Researcher: The target is an HTH hxlR-type domain-containing protein from the Terrabacteria group: MVIIYILSEGTLRFSEIRRRLPHITEANLTKDLRMLERYGVIHREVYPAVPPKVEYSLTEMGKDVLPILNSINNWAKNRGCCKSRIRIATSSTS
The starting binder is an antibody Fv: VH: EVQLVESGGGLVQPGRSLKLSCLASGSSFSVYPMKWIRQAPGKGLEWVASITIFLDETYYADTVKGRFTISRDNARNTLYLQMTSLRSEDTALYYCAAVNIRLRYPTLGFWGPGTVVTVSS VL: EIVLTQSPTTMAASPGEKVTLNCLASSSVSRITWYQQKSGASPKLWIYGTSNLASGVPNRFSGSGSGTSYSLAISSMEAEDVATYYCLHYSSSLPLTFGAGTKLELK

In silico complex, binder last:
């Protein structure tokens, strides 16, 4: 999950996350963020302002997932599955 | 907790190449975003390069683009900076630094002691 | 690109004095990090997320600010606080930007 890696580097707004994922649609990014929030992987913070400021960050559970994801990623690399290192070009067809 | 130790610095002539290493120990190296930061004698801190933890995306300061390459080897717990076409203005103490991802607001939290690079004719 | 302007460039303070170091950003930022660097040593994380003290930082230190204006304060100067202090705008999606530093000396 690339979003988890992006948020491991810092707390970001929606537009900052989207800039790191240039091929994702807003709808797909919104859907993915809602799913991650529902599973307790990310935290969505809304600050009272005009307009409202919204930030995303990893929860403690989200940070604990990073070593697990990295182990899976290393296992996939060791199986030598082609040159494809990009697992998420997810939204180009939706 | 991660400890970082840089090596590979030295005195080199302009136009030459040098490769810096940063060995990490302690916690799992592969989950830390890594940066090279430099400090010229008597000057402030300057960001040089960054590498991400998943896609190994690399970012460089404009002053080093095309000349420096950051890379990492997770199996060896080592970060690298390959420097080419060195100039006198690259003379600095080069720090390896890691993002502390456990902070409420992640930022550079772990620093090595640095390795000195002197570019002089 | 965000430019951080630290002021003053150099400051001297007597033991017990209140010290305030400033960091001004060229455009609005969400948070500022502060580093302490003593002569001959690596920078140490001092304050992160604008106002959170790093582990081991004495309670006499505080950080504050928002938008473009941020500060680090010492309620009562001590000799061990002699150092250069750098502010940082940390962003995973932009270049890292350090201020030029404020050198704090004992008067």
């Amino acid at each position: 999950m690339v979003i988890i890696y992006i948020l491991s580097e810092g707390t970001l707004r929606f537009s900052e996350i989207r800039r790191r994922l240039p091929h994702i649609t807003e709808a797909n990014l919104t859907k993915d963020l809602r799913m991650l929030e529902r599973y307790g992987v990310i935290h969505r913070e809304v600050y009272p302002a005009v307009p409202p400021k919204v930030e995303y960050s990893l929860t403690e559970m989200g940070k604990d997932v990073l070593p697990i994801l990295n182990s899976i990623n290393n296992w996939a690399k060791n199986r030598g599955c082609c040159k494809s290192r990009i697992r998420i070009a997810t939204s180009s067809t939706s | 907790e991660v400890q970082l130790v840089e090596s590979g610095g030295g005195l080199v002539q302009p136009g030459r190449s040098l490769k810096l290493s940063c060995l990490a120990s302690g916690s799992s190296f592969s989950v830390y975003p890594m940066k090279w930061i430099r400090q010229a004698p008597g000057k402030g801190l300057e960001w040089v390069a960054s590498i991400t933890i998943f896609l190994d995306e690399t970012y460089y300061a404009d002053t080093v683009k095309g000349r420096f390459t950051i890379s990492r080897d997770n199996a060896r717990n080592t970060l690298y900076l390959q420097m080419t076409s060195l100039r006198s203005e690259d003379t600095a103490l080069y720090y390896c630094a890691a993002v502390n991802i456990r902070l409420r607001y992640p930022t550079l939290g772990f620093w090595g002691p640095g390795t000195v690079v002197t570019v002089s004719s | 690109e965000i430019v951080l302007t630290q002021s003053p460039t150099t400051m001297a303070a007597s033991p017990g004095e209140k010290v305030t170091l400033n960091c001004l950003a060229s455009s609005s930022v969400s948070r500022i990090t502060w580093y302490q660097q003593k002569s001959g040593a690596s920078p140490k994380l001092w304050i992160y997320g604008t106002s959170n003290l790093a582990s081991g930082v004495p309670n006499r230190f505080s950080g504050s600010g928002s938008g473009t204006s941020y500060s680090l304060a010492i309620s009562s100067m001590e000799a061990e606080d002699v150092a250069t202090y750098y502010c940082l705008h940390y962003s995973s999606s932009l270049p890292l930007t350090f201020g030029a530093g404020t050198k704090l000396e004992l008067k």
Where does it sit?

Modeller: Its heavy chain (HC) lies across target helices bearing Tyr5, Glu9, Arg20 and Glu60 to Asn73. Its light chain (LC) meets Glu9 and the strand residues Lys53 and Glu55. Numbering is sequential along each chain. Every structure and outcome here is computed, not measured.

Researcher: Taking that design as the baseline, is HC I53A + HC Y59Q + LC S92D likely to gain or lose affinity?

Modeller: Likely to lose it, with no reliable pose predicted. In the baseline, HC Ile53 rests against target Tyr5, HC Tyr59 grazes Arg20, and LC Ser92 meets Glu9. An aspartate might repel Glu9, but the replacements cannot be judged separately.

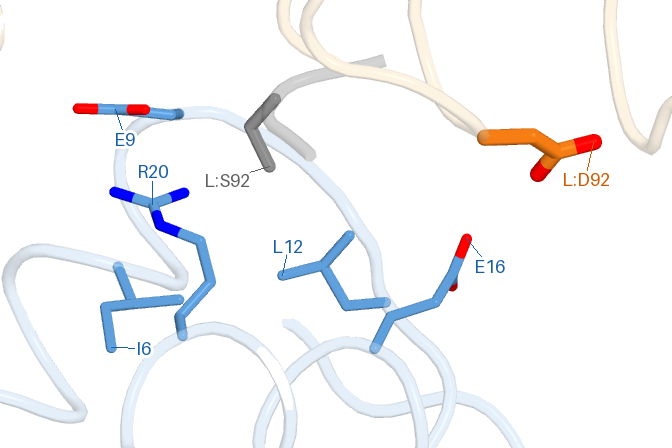
LC S92D, overlaid on the earlier pose near target Glu9, Glu16 and Arg20, with the old side chain gray, the new one orange and target residues blue. In every panel, a dashed line is a polar contact in that particular model; the text counts only contacts that most of the models share.

Researcher: Can I order HC Y105N without worrying about losing binding?

Modeller: Yes, predicted binding holds steady. The CDR-H3 tyrosine only brushes target Thr11 and Tyr47, whereas asparagine hydrogen-bonds to Thr11. That bond brings no clear advantage, so the baseline stays.

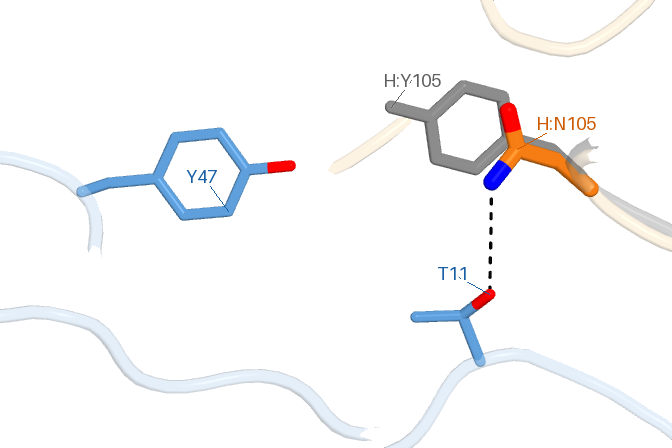
HC Y105N beside target Thr11 and Tyr47.

Researcher: Give me a call on HC S28T + HC V99I + HC I101Y: keep, cut, or indifferent?

Modeller: Keep; predicted binding improves, and this becomes the baseline. HC Ile101 offered a backbone hydrogen bond to target Lys63, while tyrosine lays its ring against Ser8, Lys63 and Leu66. HC Thr28 just reaches Asn70, and HC Ile99 skims Ser8 and Glu9. The broader ring contact plausibly helps, although the credit belongs to the set.

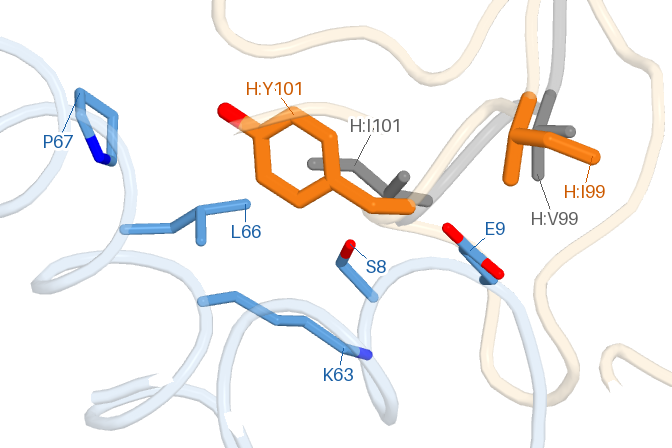
HC I101Y and HC V99I among target Ser8, Glu9, Lys63 and Leu66.

Researcher: Assess whether HC Y105N + LC S30D is likely to gain or lose affinity.

Modeller: Likely to gain, so both enter the baseline. HC Asn105 again bonds to target Thr11. LC Ser30 hardly reached Lys53 and Glu55, but aspartate forms salt bridges with Arg13 and Lys53, despite nearby Glu16 and Glu55. Since HC Y105N alone was neutral earlier, I suspect those bridges, though the aspartate is not tested alone.

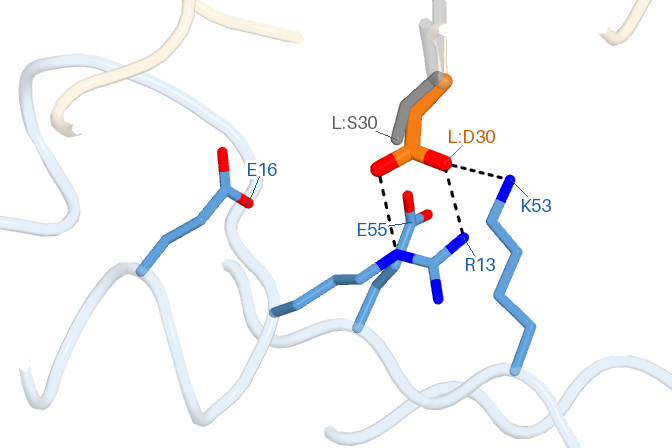
LC S30D among target Arg13, Glu16, Lys53 and Glu55.

Researcher: Is HC Y101I + HC N105Y + LC S92A safe to order?

Modeller: No, predicted binding drops sharply. HC Ile101 retains target Ser8 but gives up Lys63 and Leu66, and HC Tyr105 forfeits the Thr11 hydrogen bond. LC Ala92 touches Leu12 just as serine did, which points toward the HC reversions as the likelier cause.

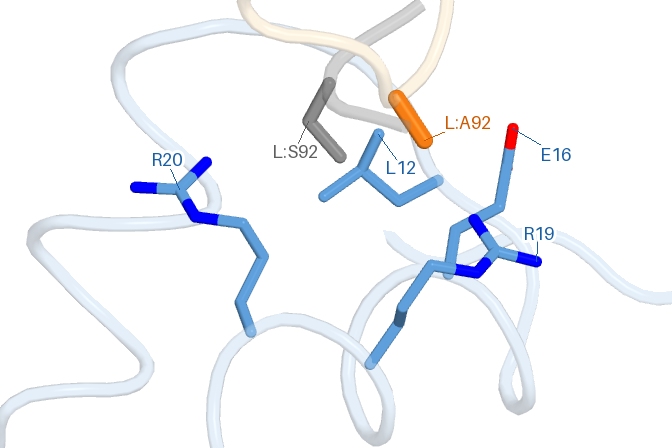
LC S92A near target Leu12, Glu16 and Arg20.

Researcher: Keep, cut, or indifferent on HC L55D?

Modeller: Indifferent; predicted binding is flat. This CDR-H2 residue trades a glancing contact with target Val2 for one with Arg85, without forming a salt bridge. Neighbouring HC Phe54 picks up Arg85 but loses Asn73 and Lys77, so the shifts may cancel. Leucine stays.

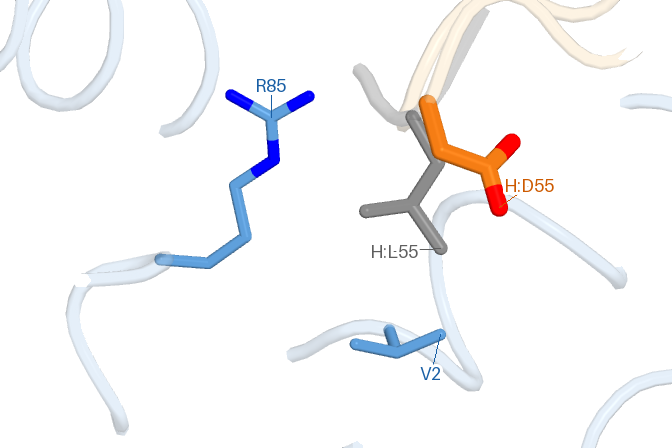
HC L55D with target Val2 and Arg85.

Researcher: Would HC Y101R + LC R31K gain or lose affinity?

Modeller: It is predicted to lose a great deal. HC Arg101 bonds to the backbone of target Lys63 and touches Pro67, but abandons Ser8 and Leu66. LC Lys31 preserves the Glu55 salt bridge while losing arginine's packing and backbone hydrogen bond at Thr11. Lysine supplies the charge without the branched hydrogen-bonding head, though either replacement could be responsible.

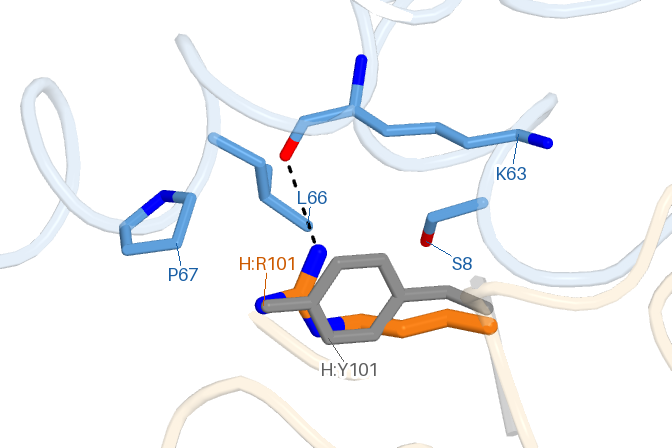
HC Y101R beside target Ser8, Lys63, Leu66 and Pro67.

Researcher: Can I order LC S92F without risking binding?

Modeller: Yes, binding is expected to hold. The CDR-L3 serine touches target Leu12, while phenylalanine leans on Glu9 and Arg20. There seems to be room for a ring but no reward for it, so serine remains.

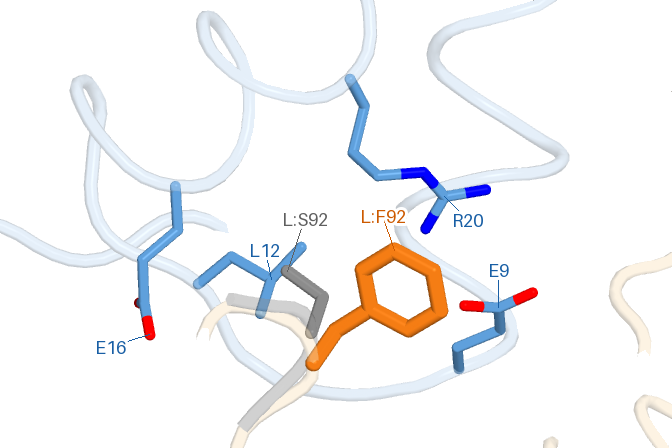
LC S92F among target Glu9, Leu12, Glu16 and Arg20.

Researcher: What is your call on HC I53S?

Modeller: Keep; predicted binding improves, making this the baseline. Isoleucine in CDR-H2 touches target Tyr5 and Leu66, and serine retains only Tyr5. Elsewhere, hydrogen bonds to Glu9 and Lys77 disappear, so the contacts do not explain the gain. Nor is smallness an established cause, since alanine appeared here in a variant that fared worse.

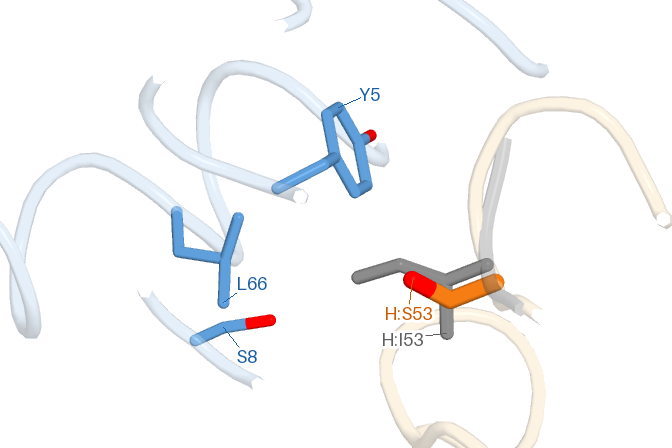
HC I53S near target Tyr5, Ser8 and Leu66.

Researcher: Assess HC Y101R on its own: gain or loss?

Modeller: A likely loss of affinity. Arginine reaches target Ser8 and Pro67 and bonds to the Lys63 backbone, but lacks tyrosine's packing against Lys63 and Leu66. With the replacement isolated, I infer that a broad ring suits this patch better than a flexible, charged chain.

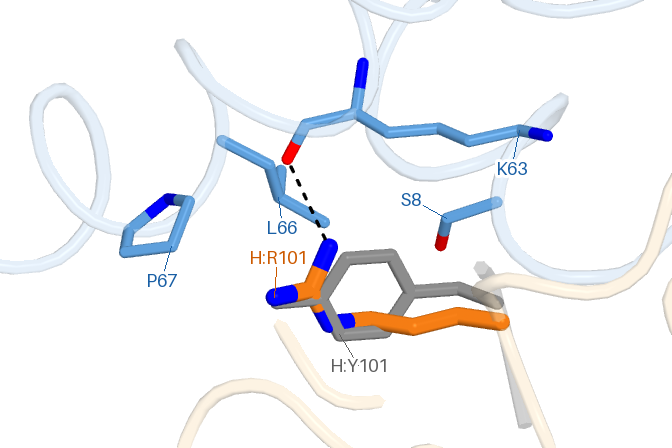
HC Y101R with target Ser8, Lys63, Leu66 and Pro67.

Researcher: Can I order HC T28D + HC R102G + LC Y90R without worry?

Modeller: No, binding is predicted to fall steeply. HC Arg102 bridges target Glu60 and Asp64 and grips Lys63, whereas glycine leaves only a backbone bond to Glu60. HC Asp28 stays peripheral, near Pro67 instead of Asn70. LC Arg90 keeps tyrosine's bond to the Glu9 backbone and adds Gly10 and Thr11, but LC Asp30 loses its Lys53 bridge. The missing salt bridges are plausible causes, though none is isolated.

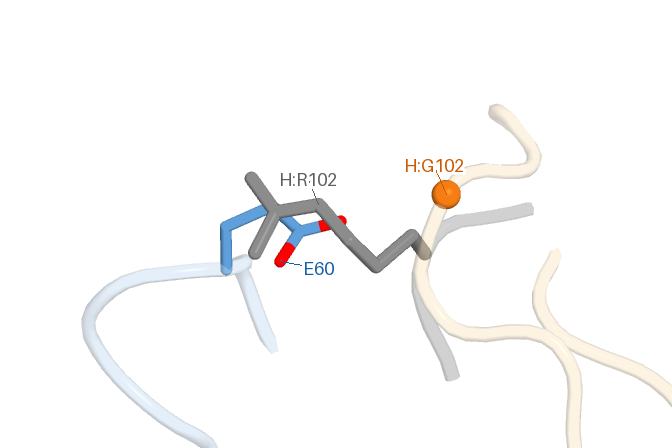
HC R102G near target Glu60, with the old binder overlaid on the new pose.

Researcher: Keep, cut, or indifferent on HC F54Y + LC S92T?

Modeller: Indifferent; modelled binding is level, and the baseline stands. HC Tyr54 retains phenylalanine's contacts with target Val2 and Tyr5 but loses Asn73 and Arg85. LC Thr92 keeps Leu12, adds Glu9 and hydrogen-bonds to Arg20. The gains and losses may offset each other.

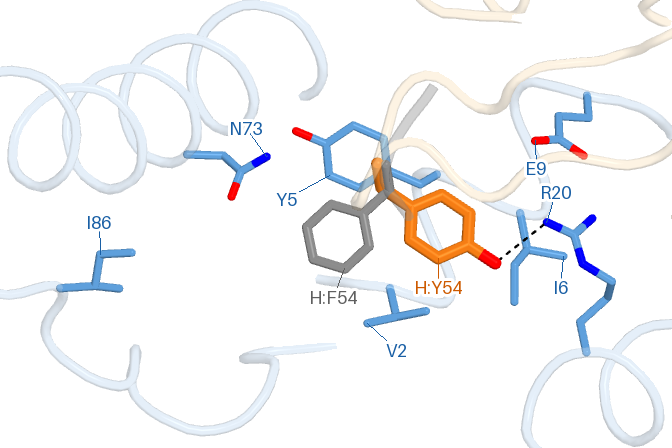
HC F54Y near target Val2, Tyr5 and Asn73.

Researcher: Is LC R31N likely to raise or lower affinity?

Modeller: Likely to lower it greatly. The CDR-L1 arginine bridges target Glu55, lies against Thr11 and bonds to its backbone. Shorter, neutral asparagine makes no lasting contact. The bond from HC Asn105 to Thr11 and the bridge from LC Asp30 to Arg13 also vanish, suggesting that arginine steadies this whole region.

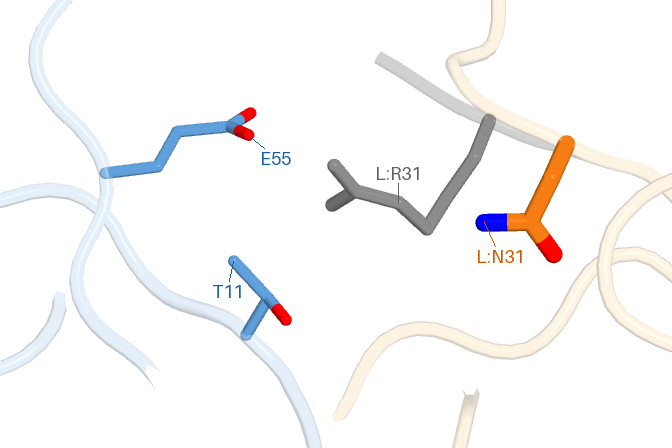
LC R31N with target Thr11 and Glu55.

Researcher: Could I order HC Y59W + HC R104K and preserve binding?

Modeller: Yes, it is predicted to stay about the same. HC Trp59 rests on target Arg20, which tyrosine only skimmed, while HC Ser53 loses Tyr5. HC Lys104 is as marginal to Thr11 and Lys63 as arginine was. Neither replacement is carried forward.

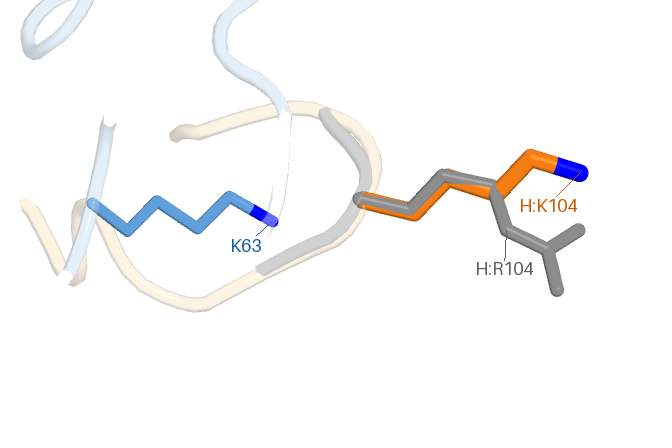
HC R104K beside target Lys63.

Researcher: Give me a call on HC I99V + HC Y101I + LC D30S.

Modeller: Cut; predicted binding worsens greatly. HC Val99 loosens isoleucine's contact with target Glu9, and HC Ile101 again gives up Lys63 and Leu66. LC Ser30 exchanges the Arg13 and Lys53 salt bridges for a hydrogen bond to Glu55. These reversions support the earlier gains collectively, without apportioning them.

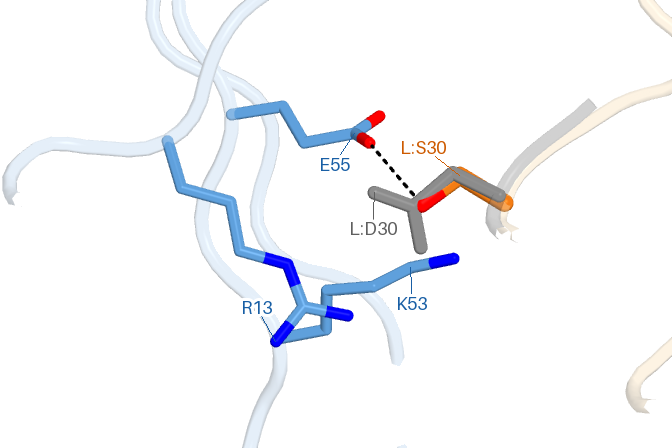
LC D30S among target Arg13, Lys53 and Glu55.

Researcher: Does HC V31L + HC P33T + HC P106G look like an affinity gain or loss?

Modeller: A predicted loss. HC Leu31 adds target Pro67 to valine's Leu66 and Asn70 contacts. However, HC Pro33 sat against Glu9 and HC Pro106 against Ser8, Glu9 and Gly10, and their replacements make only faint contact. Removing prolines may cost both packing and loop rigidity, though their shares are unknown.

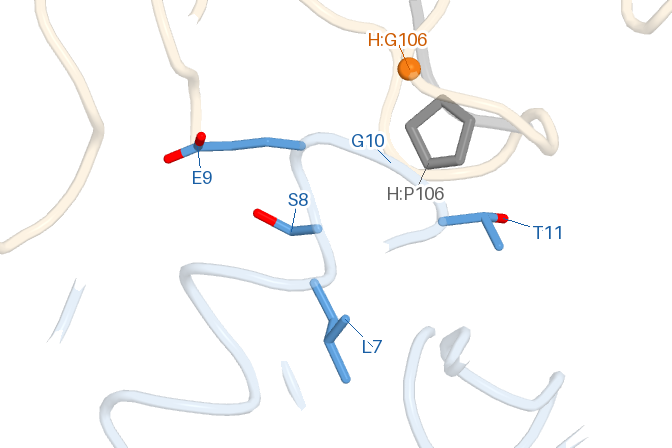
HC P106G near target Ser8, Glu9 and Gly10.

Researcher: Can I order HC P33Y + HC R102N without losing binding?

Modeller: No, predicted binding drops severely, and the pose is too uncertain to read contacts from. Tyrosine might crowd target Glu9 where HC Pro33 fitted, and neutral asparagine cannot reproduce HC Arg102's salt bridges to Glu60 and Asp64. Both explanations are conjecture.

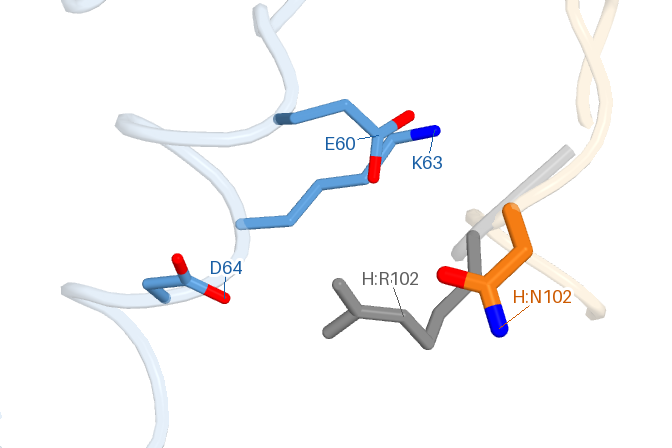
HC R102N with target Glu60, Lys63 and Asp64.

Researcher: Which design comes out best overall?

Modeller: The one carrying HC S28T + HC I53S + HC V99I + HC I101Y + HC Y105N + LC S30D. It has a confidently modelled interface and is predicted to bind far better than the start: VH: EVQLVESGGGLVQPGRSLKLSCLASGSTFSVYPMKWIRQAPGKGLEWVASITSFLDETYYADTVKGRFTISRDNARNTLYLQMTSLRSEDTALYYCAAINYRLRNPTLGFWGPGTVVTVSS VL: EIVLTQSPTTMAASPGEKVTLNCLASSSVDRITWYQQKSGASPKLWIYGTSNLASGVPNRFSGSGSGTSYSLAISSMEAEDVATYYCLHYSSSLPLTFGAGTKLELK

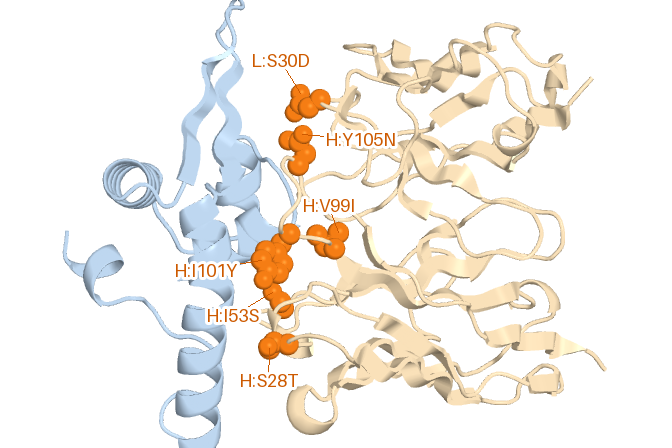
The final complex, with the target pale blue, the binder pale orange and side chains that differ from the start as orange spheres.

Researcher: What does this target want from a binder?

Modeller: The predictions most directly favor tyrosine at HC 101, against target Ser8, Lys63 and Leu66, and arginine at LC 31, spanning Thr11 and Glu55. They also prefer serine to isoleucine at HC 53, for unclear reasons.

Combined variants support arginine at HC 102 for target Glu60 and Asp64, aspartate at LC 30 for Arg13 and Lys53, and HC Pro33, Ile99 and Pro106 around Glu9. HC 54 accepts either aromatic tried against Val2 and Tyr5, while HC 55, 59 and 104 and LC 92 tolerate some change without predicted benefit.

The predictions argue against giving up the ring at HC 101, shortening or neutralizing the arginines at LC 31 and HC 102, or replacing those prolines. An added contact alone does not assure better predicted binding.